# A minibinder for a basic and hydrophobic surface of a MarR regulator

The binding site on this MarR-family transcriptional regulator from Desulfovibrionaceae posed a mixed chemical problem. Leucine, valine and phenylalanine side chains lay among arginines, beside a polar region carrying both charges. A binder had to cover the nonpolar surface while leaving the charged groups paired or in water.

Target sequence: MNATPPTADDLRPFPLRESLGFLLVRTALRLRLLGNTLLQEAGVDITVDQWGILNLLWEADGQTPVELARRADKDKPNVTRLLKILEDKGLVSREPDPADRRSHRIRLTEAGTSLKDQLLDLGVTCLERACQGLSRQEIATLKQLLNRVYANVS

Starting 70-residue minibinder: DREELAEIFRALRRFVRRFFPDDEELFEFLRDNEEAFNASDDEQFLLQILAFLAIFIAYQLRRRRRRRRR

The two are predicted to dock like this:
């Protein structure tokens, strides 16, 4: 199925609040603020950035910092700093990589593992608030369109 | 370098208040950026948002200058 591509006039941002780029950035910013608010209200002492690293480890424990950086779309120094914070909070630990002594694998501690269910519930709450008033079909369409835009800029 | 970024946000906030006093959504966007900056461990993400804000402000200034010349 071949659709006519949009012209430059179709994508011209005017006024700003209707610009696709502005809408994406503004929405992402407010989602991060909501996530931090929900964490604070629940008494969970982490940020949404730390939460993102924990999510990756809950999916697959024992990753290296390089693997985590790639999957989080963050640079390696940023991830290394986040991991230090999580380690200082007792949520992760480092263990030597048997294959490479200069490398470490990151493991969840018991405390880090125990947060999973609570933070899953907070994530659902965040999404429910963000999508209030949207139908299931509208949410599915939004996801499809965002994935298409993402693929075009990747 | 967080202090340098905080000073940049303060300068942008002051500039926007002076030249765009009636733009409520711009004030909200700026406030949200500042709040996210204070609460975030991800400096790269915040730098990207700050760059977008600077581009938006430059766009609005060009529109304002065109109106004055007419």
């Amino acid at each position: 199925m071949n659709a006519t591509p949009p012209t430059a006039d179709d994508l011209r941002p005017f006024p700003l609040r209707e610009s696709l780029g502005f809408l994406l950035v503004r929405t992402a910013l407010r989602l991060r603020l909501l996530g931090n608010t929900l964490l604070q209200e629940a008494g969970v002492d982490i940020t949404v950035d730390q939460w993102g690293i924990l999510n990756l480890l809950w999916e697959a424990d024992g990753q290296t910092p390089v693997e985590l950086a790639r999957r989080a779309d963050k640079d390696k120094p940023n991830v290394t700093r986040l991991l230090k914070i999580l380690e200082d909070k007792g949520l992760v630990s480092r263990e030597p990589d048997p294959a490479d002594r200069r490398s470490h694998r990151i493991r969840l501690t018991e405390a880090g593992t125990s947060l999973k269910d609570q933070l899953l519930d907070l994530g659902v709450t965040c999404l429910e608030r963000a999508c209030q008033g949207l139908s299931r079909q509208e949410i599915a369409t939004l996801k499809q369109l965002l994935n298409r835009v993402y693929a075009n800029v990747s | 370098d967080r202090e340098e970024l905080a000073e940049i946000f303060r300068a942008l906030r002051r500039f926007v208040r002076r030249f765009f006093p009636d733009d409520e959504e711009l004030f909200e966007f700026l406030r949200d950026n500042e709040e996210a900056f204070n609460a975030s461990d991800d400096e790269q993400f915040l730098l990207q948002i700050l760059a977008f804000l600077a581009i938006f402000i430059a766009y609005q200034l060009r529109r304002r200058r065109r109106r004055r010349r007419r």

All structures here were predicted, and every effect on binding was a computational judgment of the modelled interface, not a measurement. Each mutant was made from, and compared with, the best design so far.

## 1. D32->W and F52->M

The calculation disfavored D32->W in binder helix 2 combined with F52->M in helix 3. D32 had formed a salt bridge with target R30 and touched target L29 and L33, while F52 had covered target F22 and V25. The mutant could not be placed reliably. Losing the charge pair may have mattered, but neither replacement was tested alone.

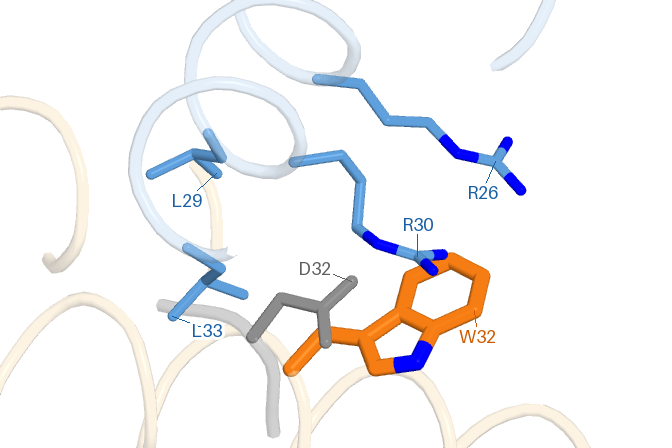
D32->W beside target R26, L29, R30 and L33, with the old side chain gray, the new one orange and target residues blue. Dashes in these pictures mark polar contacts in a single prediction; only those that persist from model to model count as bonds in the text.

## 2. E35->V

E35->V, in helix 2, was disfavored. The glutamate had rested against target L33, and with valine the binding arrangement became uncertain. Although valine is nonpolar, its short, branched side chain may have reached poorly or weakened the helix.

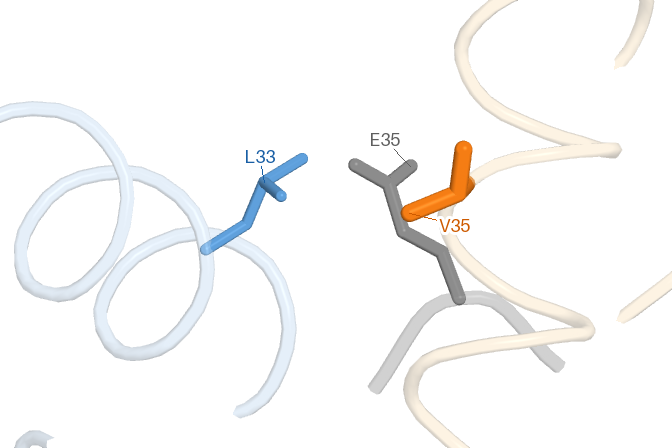
E35->V beside target L33.

## 3. Q44->R

Q44->R, early in helix 3, was disfavored by the calculation. Glutamine had only grazed target K74 and D75, and the mutant gave no dependable complex. A longer, positive side chain near that lysine was a possible cause.

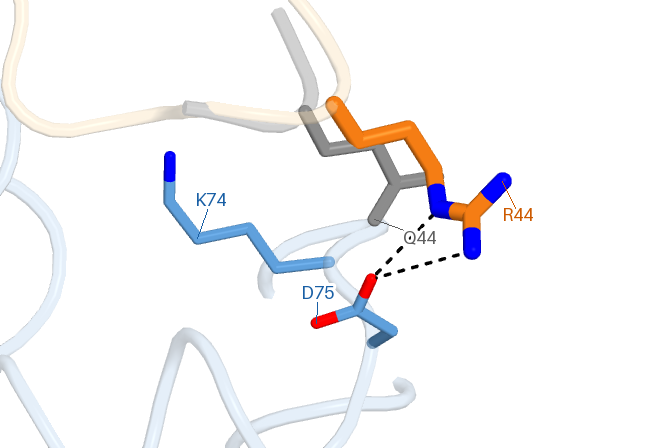
Q44->R near target K74 and D75.

## 4. D32->P

The calculation disfavored D32->P in helix 2. Proline removed the acid that had paired with target R30, and the binder's placement became unreliable. It may also have distorted the helix, though the lost charge was a feature shared with the tryptophan mutant.

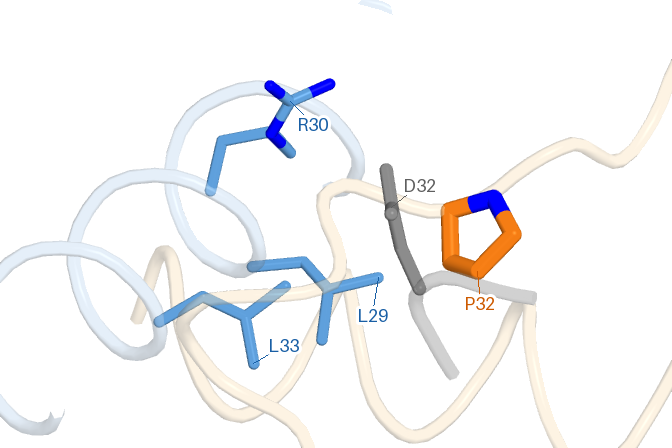
D32->P, overlaid on the earlier design's pose, with target L29, R30 and L33.

## 5. F45->V

F45->V, in helix 3, was favored and became the best design so far. Valine lay against target R32, as phenylalanine had. Elsewhere, binder Q44 gained a hydrogen bond to target N78, binder F52 took over from binder F29 against target R26, and binder D32 lost touch with target L29 and L33. The smaller side chain may have let the helices settle differently.

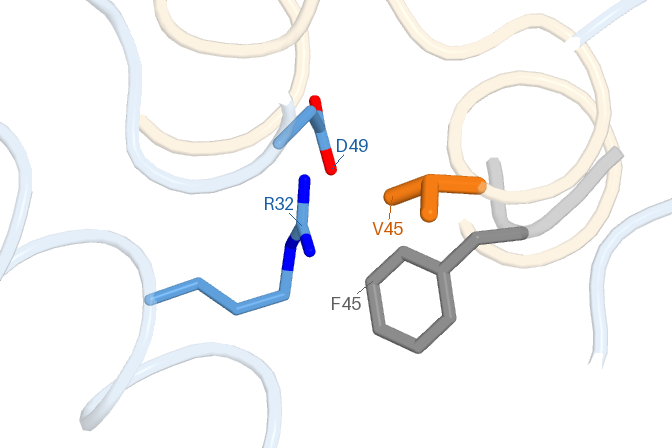
F45->V with target R32 and D49.

## 6. N33->S

The calculation strongly favored N33->S in helix 2, and it was carried forward. Both side chains merely brushed target L29, so direct contact did not explain the result. Binder E25 gained a hydrogen bond to the backbone of target R17, and binder F29 reached target V25, while binder S40 and D41 gave up some hydrogen bonds. Serine perhaps allowed helix 2 to sit better on the hydrophobic surface.

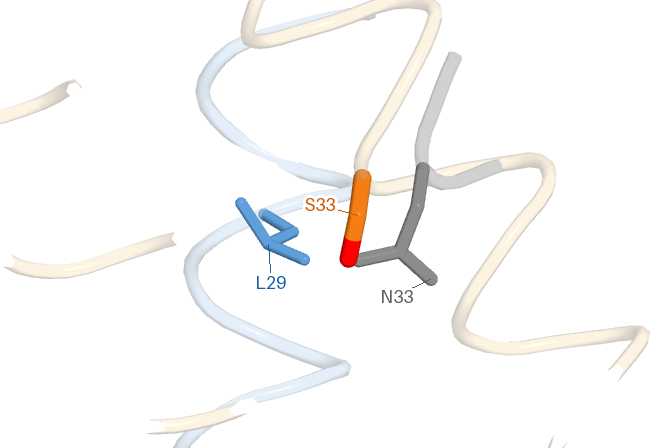
N33->S beside target L29.

## 7. F52->N and Y59->E

Together, F52->N and Y59->E in helix 3 were favored, and both were kept. Asparagine retained the contact with target V25. The tyrosine had touched target P13 and L16 and hydrogen-bonded to the backbone of target F14, whereas glutamate found no lasting partner.

Elsewhere, binder L26 met target L16, binder E28 formed a salt bridge with target R30, and binder R63 reached target F14. These gains may have outweighed the losses, but neither replacement could be credited separately.

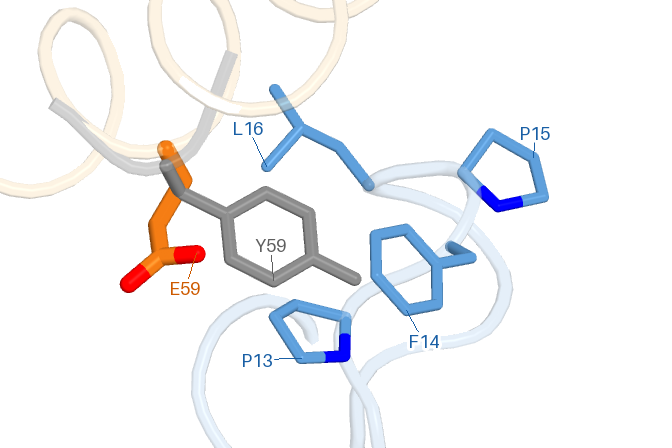
Y59->E with target P13, F14, P15 and L16.

## 8. E25->S, D32->V, D42->A and E59->F

The combination of E25->S, D32->V, D42->A and E59->F was strongly disfavored. In helix 2, E25 had bonded to the backbone of target R17, and D32 had paired with target R30. In the following loop, D42 had made a salt bridge to target K74 and a hydrogen bond to target N78. No trustworthy complex emerged, plausibly because so much negative charge was removed opposite a basic surface.

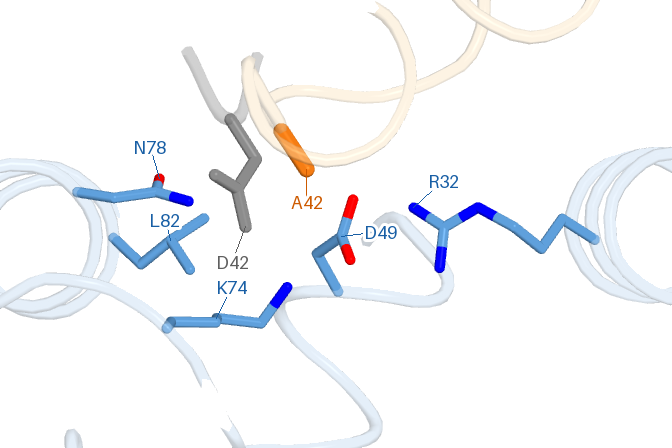
D42->A among target R32, D49, K74, N78 and L82.

## 9. E25->W

The calculation disfavored E25->W in helix 2. Tryptophan still lay against target R17 and F22 but lacked the hydrogen bond to the R17 backbone. Binder L26 and Q60 also left target L16, although binder E59 reached it. Added bulk apparently did not make up for the glutamate's polar interaction.

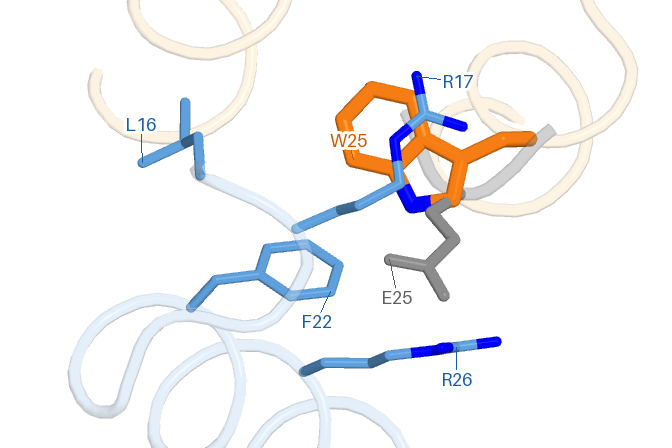
E25->W with target L16, R17, F22 and R26.

## 10. E25->S, E28->M, D32->N and E35->R

Changing helix 2 with E25->S, E28->M, D32->N and E35->R was strongly disfavored. The binder lost E28 and D32, its salt-bridge partners for target R30, and could no longer be positioned with confidence. Removing acids and adding an arginine probably made this helix a poor match for the target's arginines.

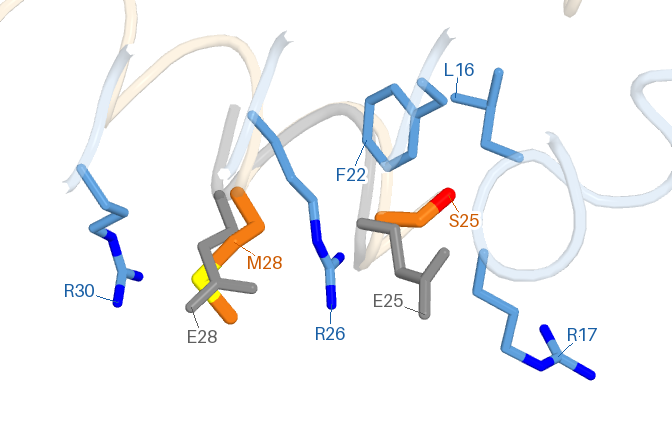
E25->S and E28->M, overlaid on the earlier design's pose, with target L16, R17, F22, R26 and R30.

## 11. D41->S and R63->Q

The calculation strongly disfavored D41->S in the loop with R63->Q in helix 3. D41 had hydrogen-bonded to target T47 and Q50 and touched target I85, while R63 had leaned on target F14 and P15. The mutant's placement was uncertain. D41 may have been useful despite the like charge of nearby target D49, but either replacement could have been responsible.

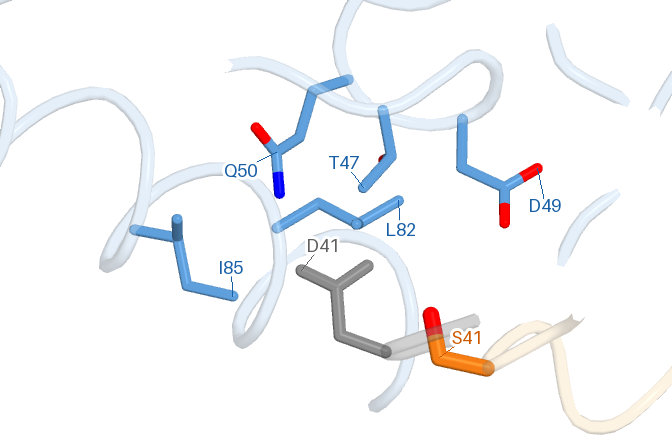
D41->S among target T47, D49, Q50, L82 and I85.

## 12. E25->W and E43->D

Pairing E25->W with E43->D, at the start of helix 3, was disfavored. Where E43 had scarcely reached the target, D43 formed a salt bridge with target R81 and a backbone hydrogen bond to target N78. However, W25 again lacked the bond to target R17, and binder L26 and Q60 again left target L16. The cost of tryptophan seemed to persist despite the new polar contacts.

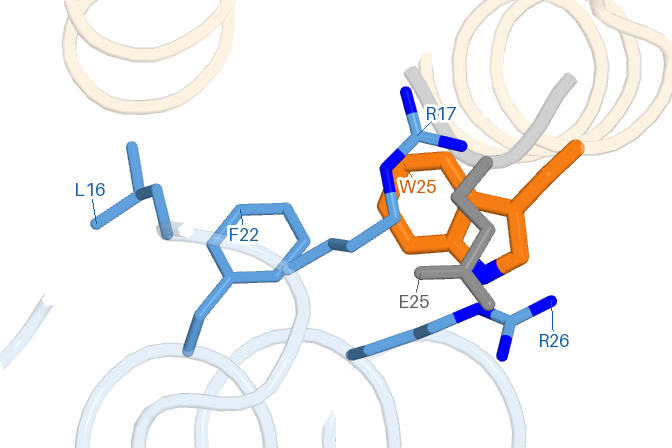
E25->W beside target L16, R17, F22 and R26.

## 13. V45->N and R63->I

V45->N with R63->I, both in helix 3, was strongly disfavored. Asparagine hardly touched target R32, and isoleucine did not maintain the contacts with target F14 and P15. Binder E25 also lost its bond to target R17, and binder F56 separated from target V25. Poorer packing at well-separated points on the helix may have loosened the interface.

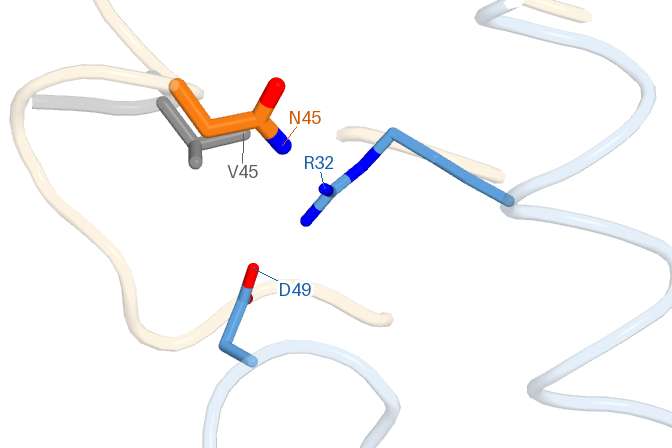
V45->N with target R32 and D49.

## 14. Q44->T and R66->S

The calculation strongly disfavored Q44->T with R66->S in helix 3. Glutamine had lain along target K74 and bonded to the backbone of target D75, whereas the shorter threonine bonded to target N78. Serine lost the arginine's faint contact with target F14. Glutamine's reach may have mattered, but these modest changes did not fully explain so large an effect.

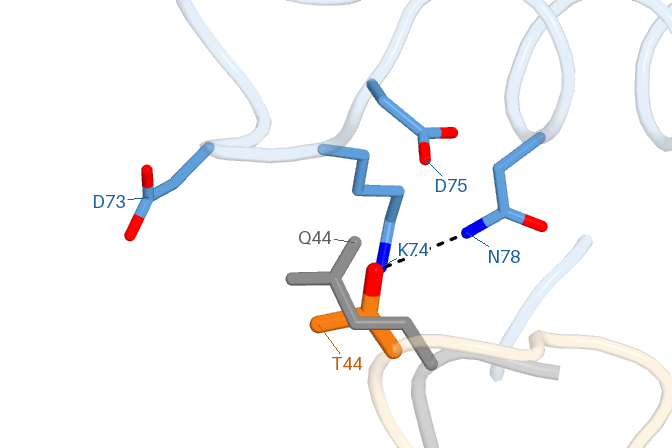
Q44->T near target D73, K74, D75 and N78.

## 15. F29->W, E35->S, D41->H and V45->Q

The mutant carrying F29->W, E35->S, D41->H and V45->Q was strongly disfavored. Binder F29 had nestled among target F22, V25, R26 and L29, where tryptophan may have been too large. The other replacements altered the partners of target L33, Q50 and R32. Without a reliable complex, their individual effects remained unresolved.

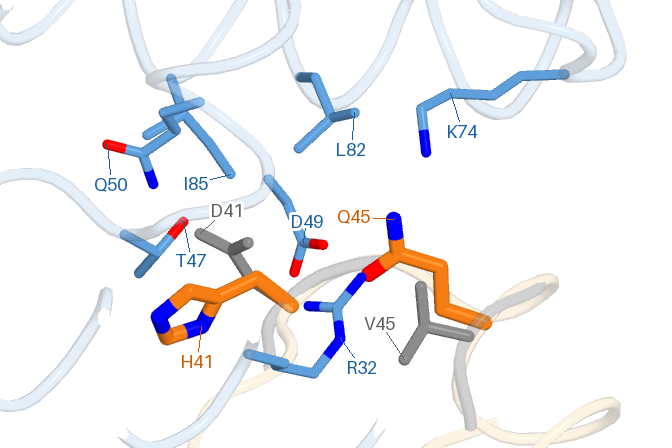
D41->H and V45->Q, overlaid on the earlier design's pose, with target R32, T47, D49, Q50, K74, L82 and I85.

## 16. R63->Y

R63->Y, in helix 3, was essentially neutral in the calculation and was not retained. Tyrosine covered target F14 and P15 as arginine had. This suggested that the position needed a long or broad packing surface more than a positive charge.

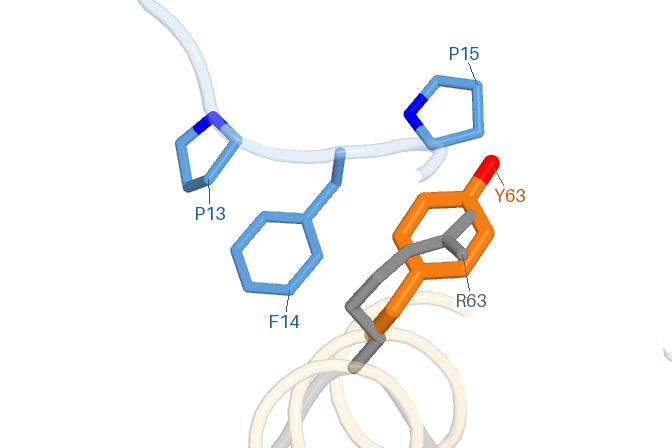
R63->Y with target P13, F14 and P15.

## 17. E35->L, A39->Q, E43->D and R63->Y

The calculation favored E35->L, A39->Q, E43->D and R63->Y together, and all were kept. L35 gave target L33 a nonpolar partner, longer and better suited to a helix than the valine tried earlier. Q39, at the end of helix 2, hydrogen-bonded to target N36, which alanine had only skimmed. D43 again engaged target N78 and R81, and Y63 covered target F14 and P15, although binder D41 lost its bond to target T47.

Since R63->Y alone had been neutral, the gain probably involved the other replacements, whose shares could not be separated.

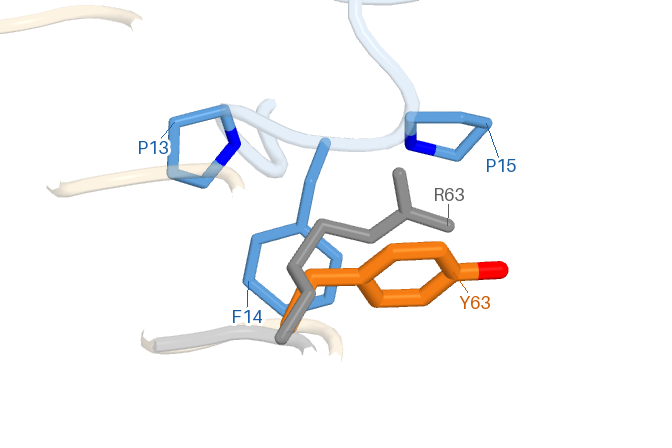
R63->Y beside target P13, F14 and P15.

## The final design and what the predictions favored

Mutant 17 was the best overall, strongly favored over the starting design and with a confidently predicted interface. It carried N33->S, E35->L, A39->Q, E43->D, F45->V, F52->N, Y59->E and R63->Y.

Final sequence: DREELAEIFRALRRFVRRFFPDDEELFEFLRDSELAFNQSDDDQVLLQILANLAIFIAEQLRYRRRRRRR

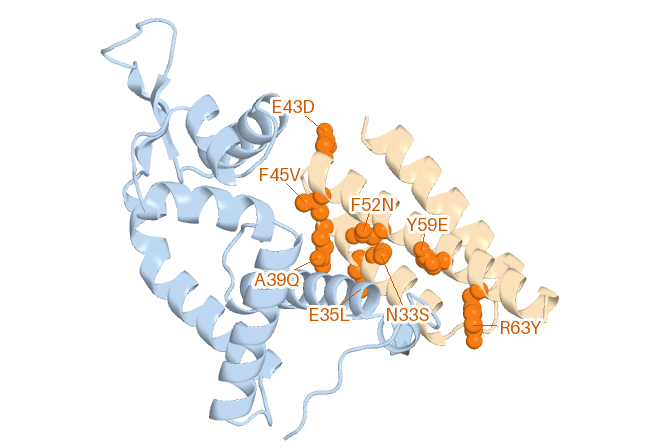
The final complex, with the target pale blue, the binder pale orange and side chains that differ from the start as orange spheres.

The predictions favored a nonpolar center bordered by acids. Binder F29 and F56 covered the patch around target F22 and V25, with binder L26 on target L16 and binder L35 on target L33. Along helix 2, binder E25 paired with target R26, and binder E28 and D32 with target R30.

At the polar region, the favored design offered short acids and longer amides. Binder D41, D42 and D43 met target Q50, K74 and R81, respectively. Binder Q39 reached target N36, and binder Q44 the backbone of target D73 and D75.

Larger side chains were not always preferred: the calculation favored serine at binder position 33 and valine at 45, while either arginine or tyrosine served at 63. The predictions argued against stripping the acids at binder positions 25, 28, 32, 41 and 42, or putting an amide at 45, though that evidence came mostly from combined replacements. Single replacements argued directly against tryptophan at 25, proline at 32, valine at 35 and arginine at 44.